# Nanobody contacts with the thioredoxin domain of Arabidopsis CDSP32

The surface this nanobody covers is a helix and its adjoining loops on the thioredoxin domain of CDSP32, a chloroplast thioredoxin-like protein from Arabidopsis thaliana. Acidic side chains and a lysine lie there beside exposed nonpolar residues.

Target sequence: HEEEGIEPDQLMGDVLYYGDNHSAVVQLHGRPDVEKLIDENRTGGKLIVLDVGLKHCGPCVKVYPTVLKLSRSMSETVVFARMNGDENDSCMEFLKDMNVIEVPTFLFIRDGEIRGRYVGSGKGELIGEILRYSGV

Starting nanobody: QVQLVESGGGLVQAGGSLRLSCAASRSDISLSSMGWYRQAPGKQRELVADIFSGGRTRYADSVKGRFTIARDNAKNTAYLQMNSLKPEDTAVYYCNAFQFEGTGLLLWGQGTQVTVSS

Predicted complex (target, then binder):
């Protein structure tokens, strides 16, 4: 039920309306938000998984329920965040700086450094990459 | 299938000016940004200037104050006015843009040579 009825235009840079529990995925609205999140997690060993997409992106919409589920089940070791690259110029500048040329792209950040990325919307592949970069 | 067509390069003496143009082959699509990178022989491609659809611009430090980027959203065309050119500005200039159609797509032009003689 939670995955049905979501259309790309219903995601217009905002949180999904499955309910009020979007607080598990940090919503980022520009480069300053990304920098703050990285600084807040520079120590402590948590992996940041940053889901980079666009407002109108079918594959982004289809993988997002998996991101929501993981954000709750892995909250002790992983911080999940979401950015719509086309929300504003600051977001698009971030995408260009990170050489994000296809969406969705998941950036894996730990100890203040980008450790890798996964480009795609495969549920099993995403989980595998998260476990790989979690290292623990 | 959108192509970027660059023009305006050439040979100019130091202190001179050139104006580069970059036009998308279609005007019916949204481009979130347009801009230029440059690459001199034996060097990596570097950002020169970007302009985003909301009007934000950015410039490499080496060109700030000398180069100005502008765009005409109706034509999906960007312009780079290059003033006070120096020999170190000699490079191939590549325009780029993002397309907003579902998944993001980064587009590159074929490049235009700018040569600044002393």
């Amino acid at each position: 039920h939670e995955e049905e009825g979501i259309e790309p235009d219903q995601l217009m840079g905002d949180v999904l309306y499955y309910g009020d529990n979007h607080s598990a995925v940090v919503q980022l609205h520009g480069r300053p938000d990304v920098e703050k999140l990285i600084d807040e997690n520079r120590t402590g060993g948590k992996l940041i998984v940053l889901d980079v997409g666009l407002k109108h992106c079918g594959p982004c919409v289809k993988v997002y329920p998996t991101v929501l589920k993981l954000s709750r089940s892995m909250s002790e070791t992983v911080v999940f965040a979401r950015m719509n690259g086309d929300e504003n110029d600051s977001c698009m500048e971030f995408l260009k700086d990170m050489n994000v040329i296809e969406v969705p792209t998941f950036l894996f950040i730990r100890d203040g450094e980008i450790r890798g990325r996964y480009v795609g919307s495969g549920k099993g592949e995403l989980i595998g990459e998260i476990l790989r970069y979690s290292g623990v | 299938q959108v192509q970027l067509v660059e023009s305006g390069g050439g040979l100019v003496q130091a202190g001179g000016s050139l104006r580069l143009s970059c036009a998308a082959s279609r005007s019916d699509i949204s481009l979130s940004s347009m801009g230029w990178y440059r690459q001199a022989p034996g060097k990596q491609r570097e950002l020169v200037a970007d302009i985003f659809s909301g009007g934000r611009t950015r410039y490499a430090d080496s060109v700030k104050g000398r180069f100005t980027i502008a765009r005409d959203n109706a034509k999906n065309t960007a312009y780079l006015q290059m003033n006070s050119l120096k020999p170190e500005d000699t490079a191939v200039y590549y325009c780029n843009a993002f397309q907003f159609e579902g998944t993001g797509l980064l587009l590159w032009g074929q490049g235009t040579q700018v040569t600044v003689s002393s």

Numbering is sequential along each chain and follows no antibody scheme. Initially, the binder's CDR2 faces target D89, M92, E93 and D97. Binder S33, D50 and N96 surround target K96, and CDR3 reaches target I101. All structures and binding outcomes here come from computation rather than experiment. Each candidate is made from, and compared with, the best design so far, called the template.

## 1. R56S+F98W

R56S+F98W is predicted to bind better and becomes the template. In CDR2, S56 gives up arginine's salt bridge to target E93 but adds a side-chain hydrogen bond to D89. In CDR3, W98 stays against target K96 and exchanges M92 for V100 and I101. Either edit could account for the gain.

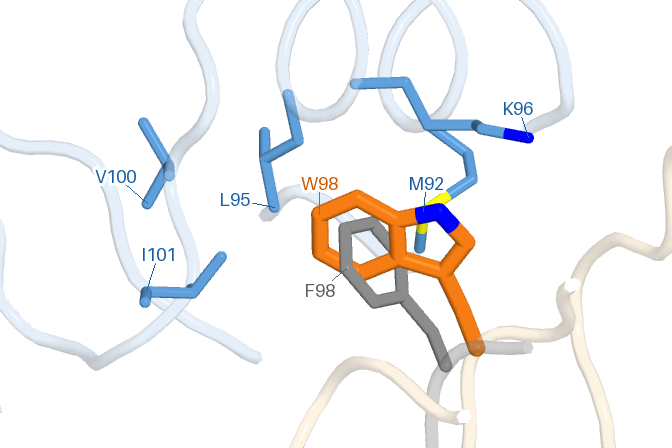
F98W is shown with the old side chain in gray, the new one in orange, and target M92, L95, K96, V100 and I101 in blue. The close-ups each come from a single predicted structure, whose polar contacts are dashed; the text counts only contacts that most of the models share.

## 2. W98M

W98M is expected to enhance affinity and is carried forward. The flexible methionine lies along the target helix at M92, L95 and K96. Binder L105 gains contact with target V100 and a backbone hydrogen bond to I101, while binder S33 bonds to target K96. In this CDR3, the smaller residue may leave its neighbors room to settle.

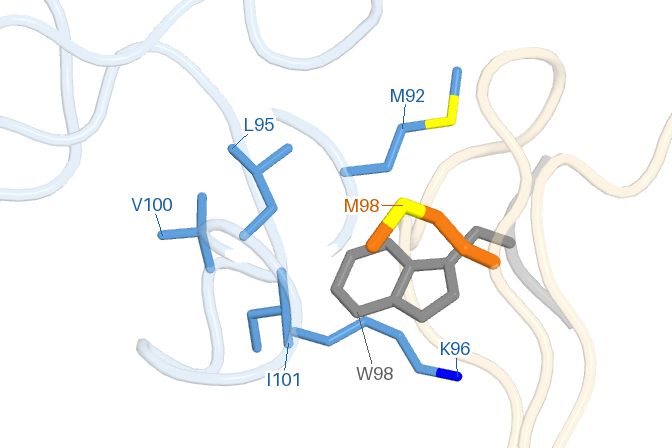
W98M is shown beside target M92, L95, K96, V100 and I101.

## 3. D50E

With D50E, predicted binding is worse, so the template stands. The longer CDR2 side chain keeps the salt bridge to target K96 but no longer packs against it. Binder S33 loses its hydrogen bond to that lysine, and binder M98 leaves target M92 and L95, although other CDR3 contacts form. The acid's reach seems to matter even when its charge is preserved.

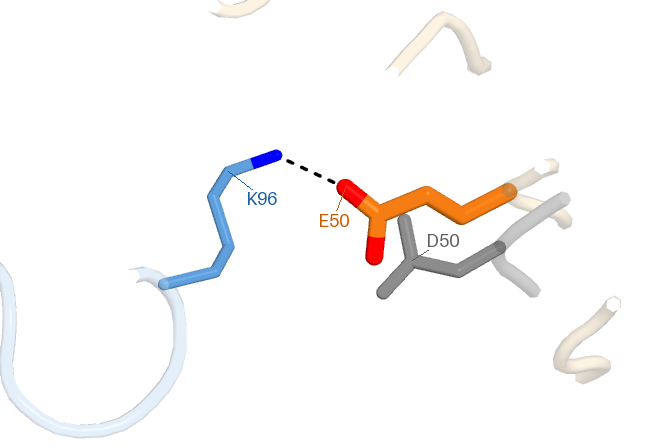
D50E is shown with target K96.

## 4. S56R+L106D

S56R+L106D is expected to reduce affinity and is dropped. R56 recovers the salt bridge to target E93 at the cost of serine's hydrogen bond to D89. In CDR3, D106 loses leucine's contacts with target N99 and I101, and packing on target L95 and V100 also recedes. A carboxylate is plausibly a poor neighbor for isoleucine, but neither edit is isolated.

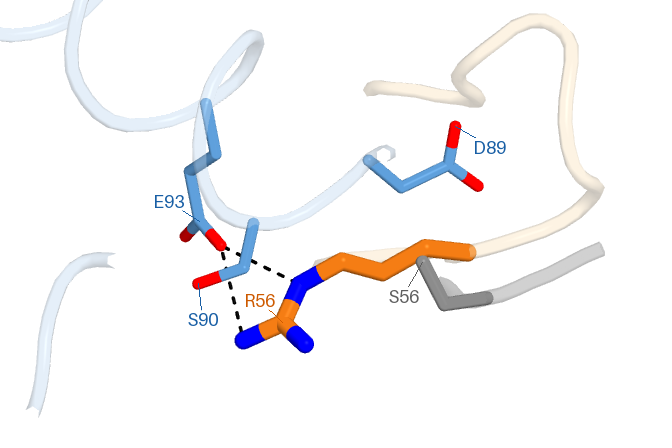
S56R is shown near target D89, S90 and E93.

## 5. S32V+F52Y+S56Y

S32V+F52Y+S56Y is predicted to bind worse and is set aside. V32, in CDR1, touches target M92 as serine does. Y52 loses contact with target D89, and Y56 hydrogen-bonds to E93 instead of D89. The backbone of binder G54 and G55 also releases D89, suggesting that the added bulk displaces the CDR2 turn.

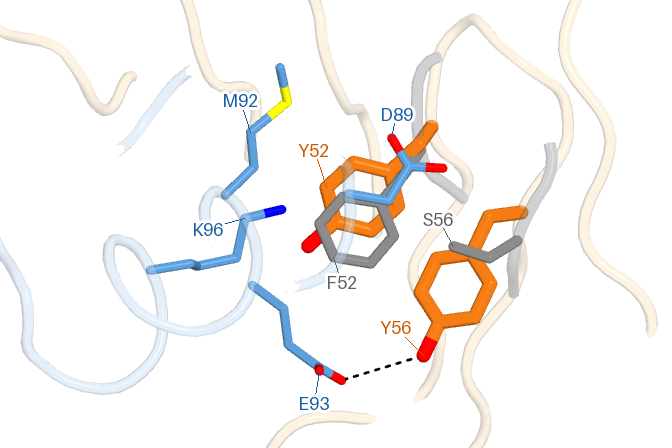
F52Y and S56Y are shown with target D89, M92, E93 and K96.

## 6. S32F+S56E+M98I

A large reduction in affinity is expected for S32F+S56E+M98I, and the template is retained. The candidate cannot be placed reliably, so its contacts are unknown. Judging from the template, E56 would put negative charge beside target D89, while bulky F32 and branched I98 might crowd target M92.

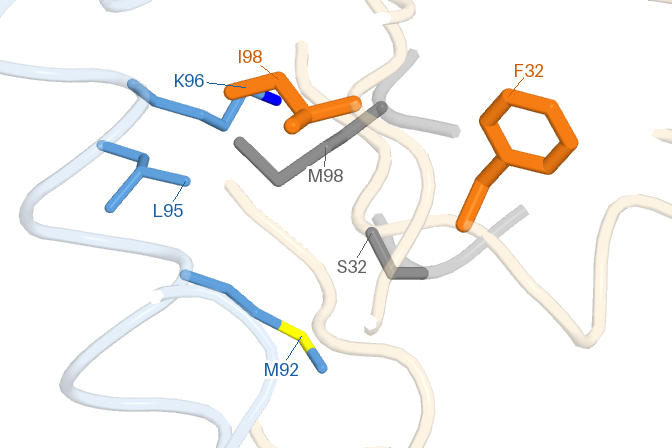
M98I and S32F are overlaid on the template's pose beside target M92, L95 and K96.

## 7. G54Y+R58F

G54Y+R58F is predicted to bind far worse and is discarded. No dependable binding geometry emerges. Phenylalanine cannot reproduce the salt bridges from R58 to target E93 and D97, and replacing G54 may strain the CDR2 turn that holds target D89. Either could contribute.

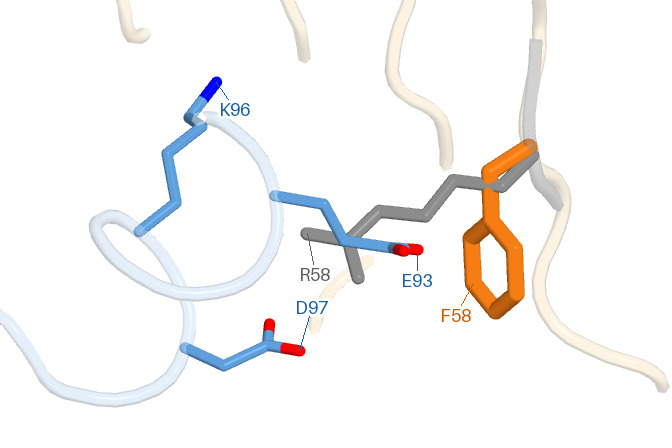
R58F is superimposed on the template's pose with target E93, K96 and D97.

## 8. L105N+L106Q

L105N+L106Q leaves predicted affinity about unchanged, and the template stays. N105 loses leucine's packing on target V100 and I101 and its backbone bond to I101. Q106 shifts from target N99 and I101 to K96. Binder F100 leaves target D86 and picks up L95, V100 and I101, which may compensate by keeping that nonpolar patch covered.

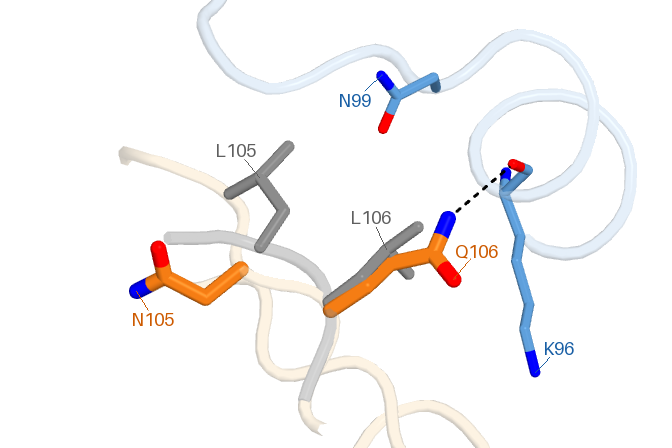
L105N and L106Q are shown near target K96 and N99, with the template laid onto the candidate's pose.

## 9. S32N+S53R+S56R

S32N+S53R+S56R is expected to reduce affinity and is not kept. N32 still touches target M92, while R53 finds no stable partner. R56 forms salt bridges with target D89 and E93, yet the backbone bonds from binder positions 54 to 56 to D89 disappear. The added charge pairs apparently do not make up for a closely fitted turn.

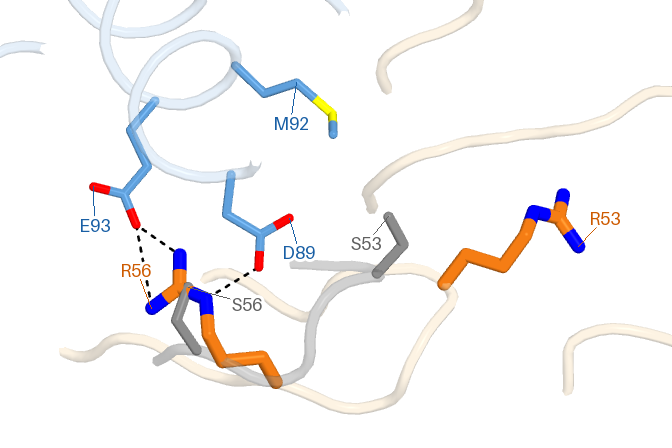
S56R and S53R are shown with target D89, M92 and E93.

## 10. F52N+L106I

F52N+L106I is predicted to bind far worse, leaving the template in place. Its position on the target is uncertain. N52 removes the ring that spans target D89, M92 and E93, a plausible cause, although I106 could also disturb packing on target N99 and I101.

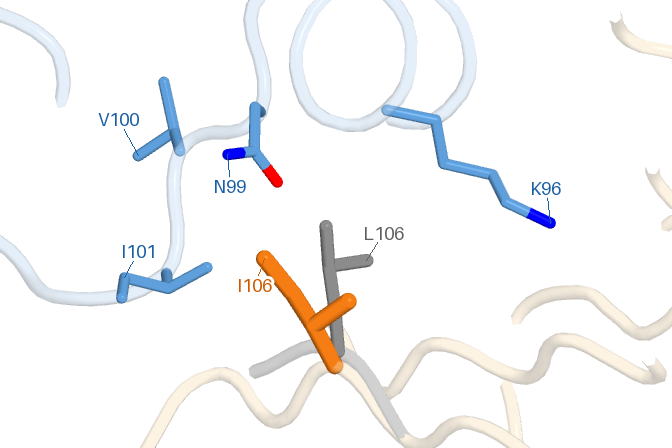
L106I is overlaid on the template's pose near target K96, N99, V100 and I101.

## 11. S32N+E101G+L105F

Better binding is predicted for S32N+E101G+L105F, which becomes the template. F105 gives up leucine's contact with target V100 and backbone bond to I101, but its ring spreads across L54, I101, E102 and V103. Binder F100 gains target L95. N32 keeps target M92, and binder position 101 has no lasting contact before or after. Broader nonpolar coverage may help, though the credit cannot be assigned to one edit.

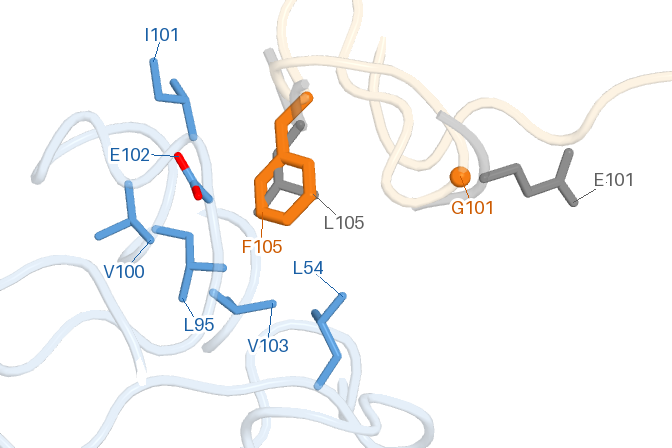
L105F and E101G are shown with target L54, L95 and V100 through V103.

## 12. S56N+R58Y+F105Y

S56N+R58Y+F105Y is expected to reduce affinity sharply and is dropped. Without a reliable structure, the reasons are tentative. Y58 removes the charge paired with target E93 and D97, N56 alters a partner of target D89, and Y105 brings a hydroxyl to a mostly nonpolar patch.

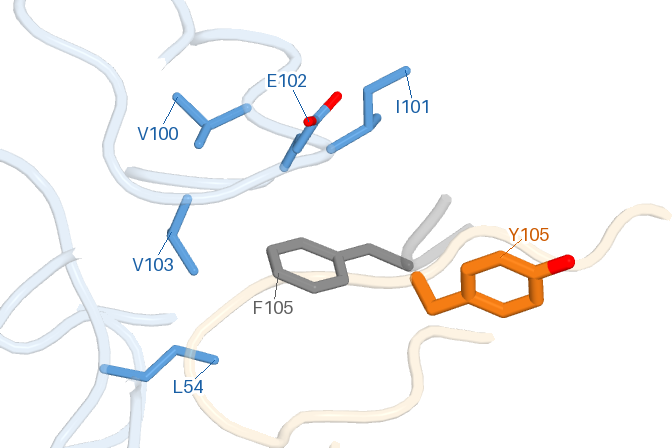
F105Y is laid onto the template's pose beside target L54 and V100 through V103.

## 13. F52W

F52W alone is predicted to bind far worse, so F52 remains. The candidate has no well-defined placement on the target. The larger indole probably does not fit where phenylalanine lies against target D89, M92 and E93, suggesting that aromatic character alone is insufficient.

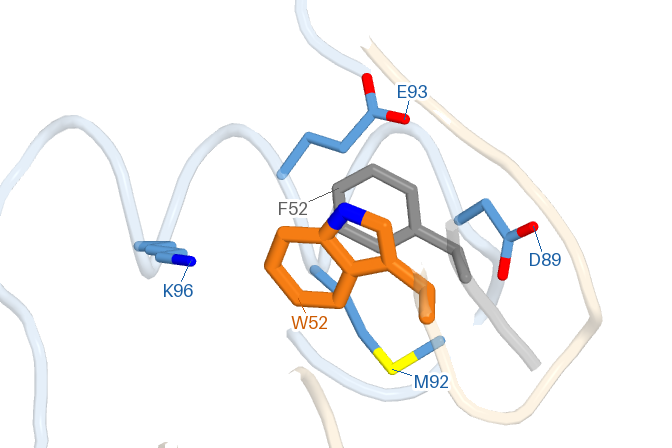
F52W is shown with target D89, M92, E93 and K96.

## 14. F52Y+S53D+F105L

Predicted binding is far worse for F52Y+S53D+F105L, and the template holds. Y52 keeps phenylalanine's partners, while L105 returns to target V100 and I101, leaving L54, E102 and V103. D53 only grazes target D89 but may repel it. Also lost are the contact of binder N32 with target M92, the bond from G55 to D89, and the salt bridge from R58 to E93, so the cost may be spread across the interface.

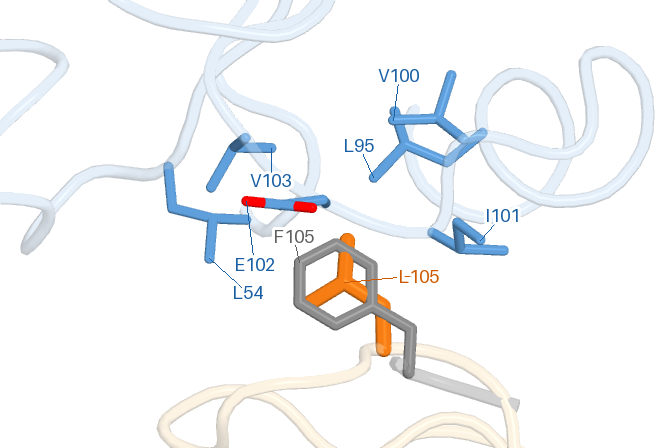
F105L is shown beside target L54, L95 and V100 through V103.

## 15. M98W+Q99K+F100L

M98W+Q99K+F100L is expected to enhance affinity and is adopted. W98 retains target M92, L95 and K96 and adds a hydrogen bond to the backbone of target V100. K99 only brushes target I101. L100 keeps target L54 and G85 but trades D86, M92 and L95 for V100, I101 and V103. Binder G101 now pairs its backbone with target I101 and V103, while binder F105 loses I101 and E102. Since candidate 2 favors methionine over tryptophan, the preference at position 98 may depend on the surrounding loop.

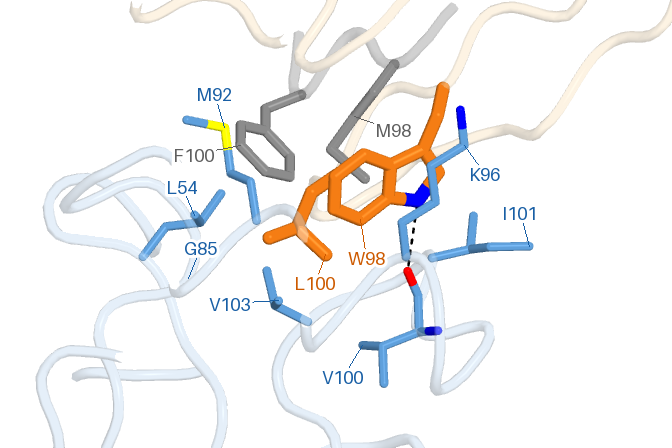
F100L and M98W are shown with target L54, G85, M92, K96, V100, I101 and V103.

## The resulting design and the target's preferences

Candidate 15 is the best design overall. It carries S32N+R56S+F98W+Q99K+F100L+E101G+L105F and is predicted to bind far better than the starting nanobody, with a confidently modelled interface.

Final nanobody: QVQLVESGGGLVQAGGSLRLSCAASRSDISLNSMGWYRQAPGKQRELVADIFSGGSTRYADSVKGRFTIARDNAKNTAYLQMNSLKPEDTAVYYCNAWKLGGTGFLLWGQGTQVTVSS

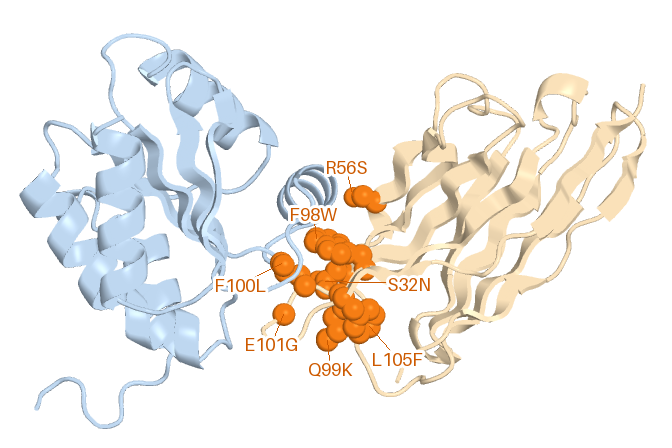
The final complex is shown with the target in pale blue, the binder in pale orange, and side chains that differ from the start as orange spheres.

Along the target helix, the predictions favor a close fit. Binder G54, G55 and S56 form a compact turn around target D89, F52 lays a phenyl ring against M92 and E93, and R58 supplies positive charge to E93 and D97. Target K96 is best met by the short acid D50, supported by hydrogen bonds from binder S33 and N96.

In CDR3, they favor nonpolar side chains at binder positions 98, 100 and 105, together with backbone pairing to target I101 and V103, supplied here by G101. This region appears to accept more than one arrangement.

The predictions argue most directly against lengthening binder D50 or enlarging F52 to tryptophan. On the weaker evidence of combined edits, they also disfavor other replacements of F52, removing the charge of R58, placing an acid at position 106, and adding bulky or charged residues to the CDR2 turn.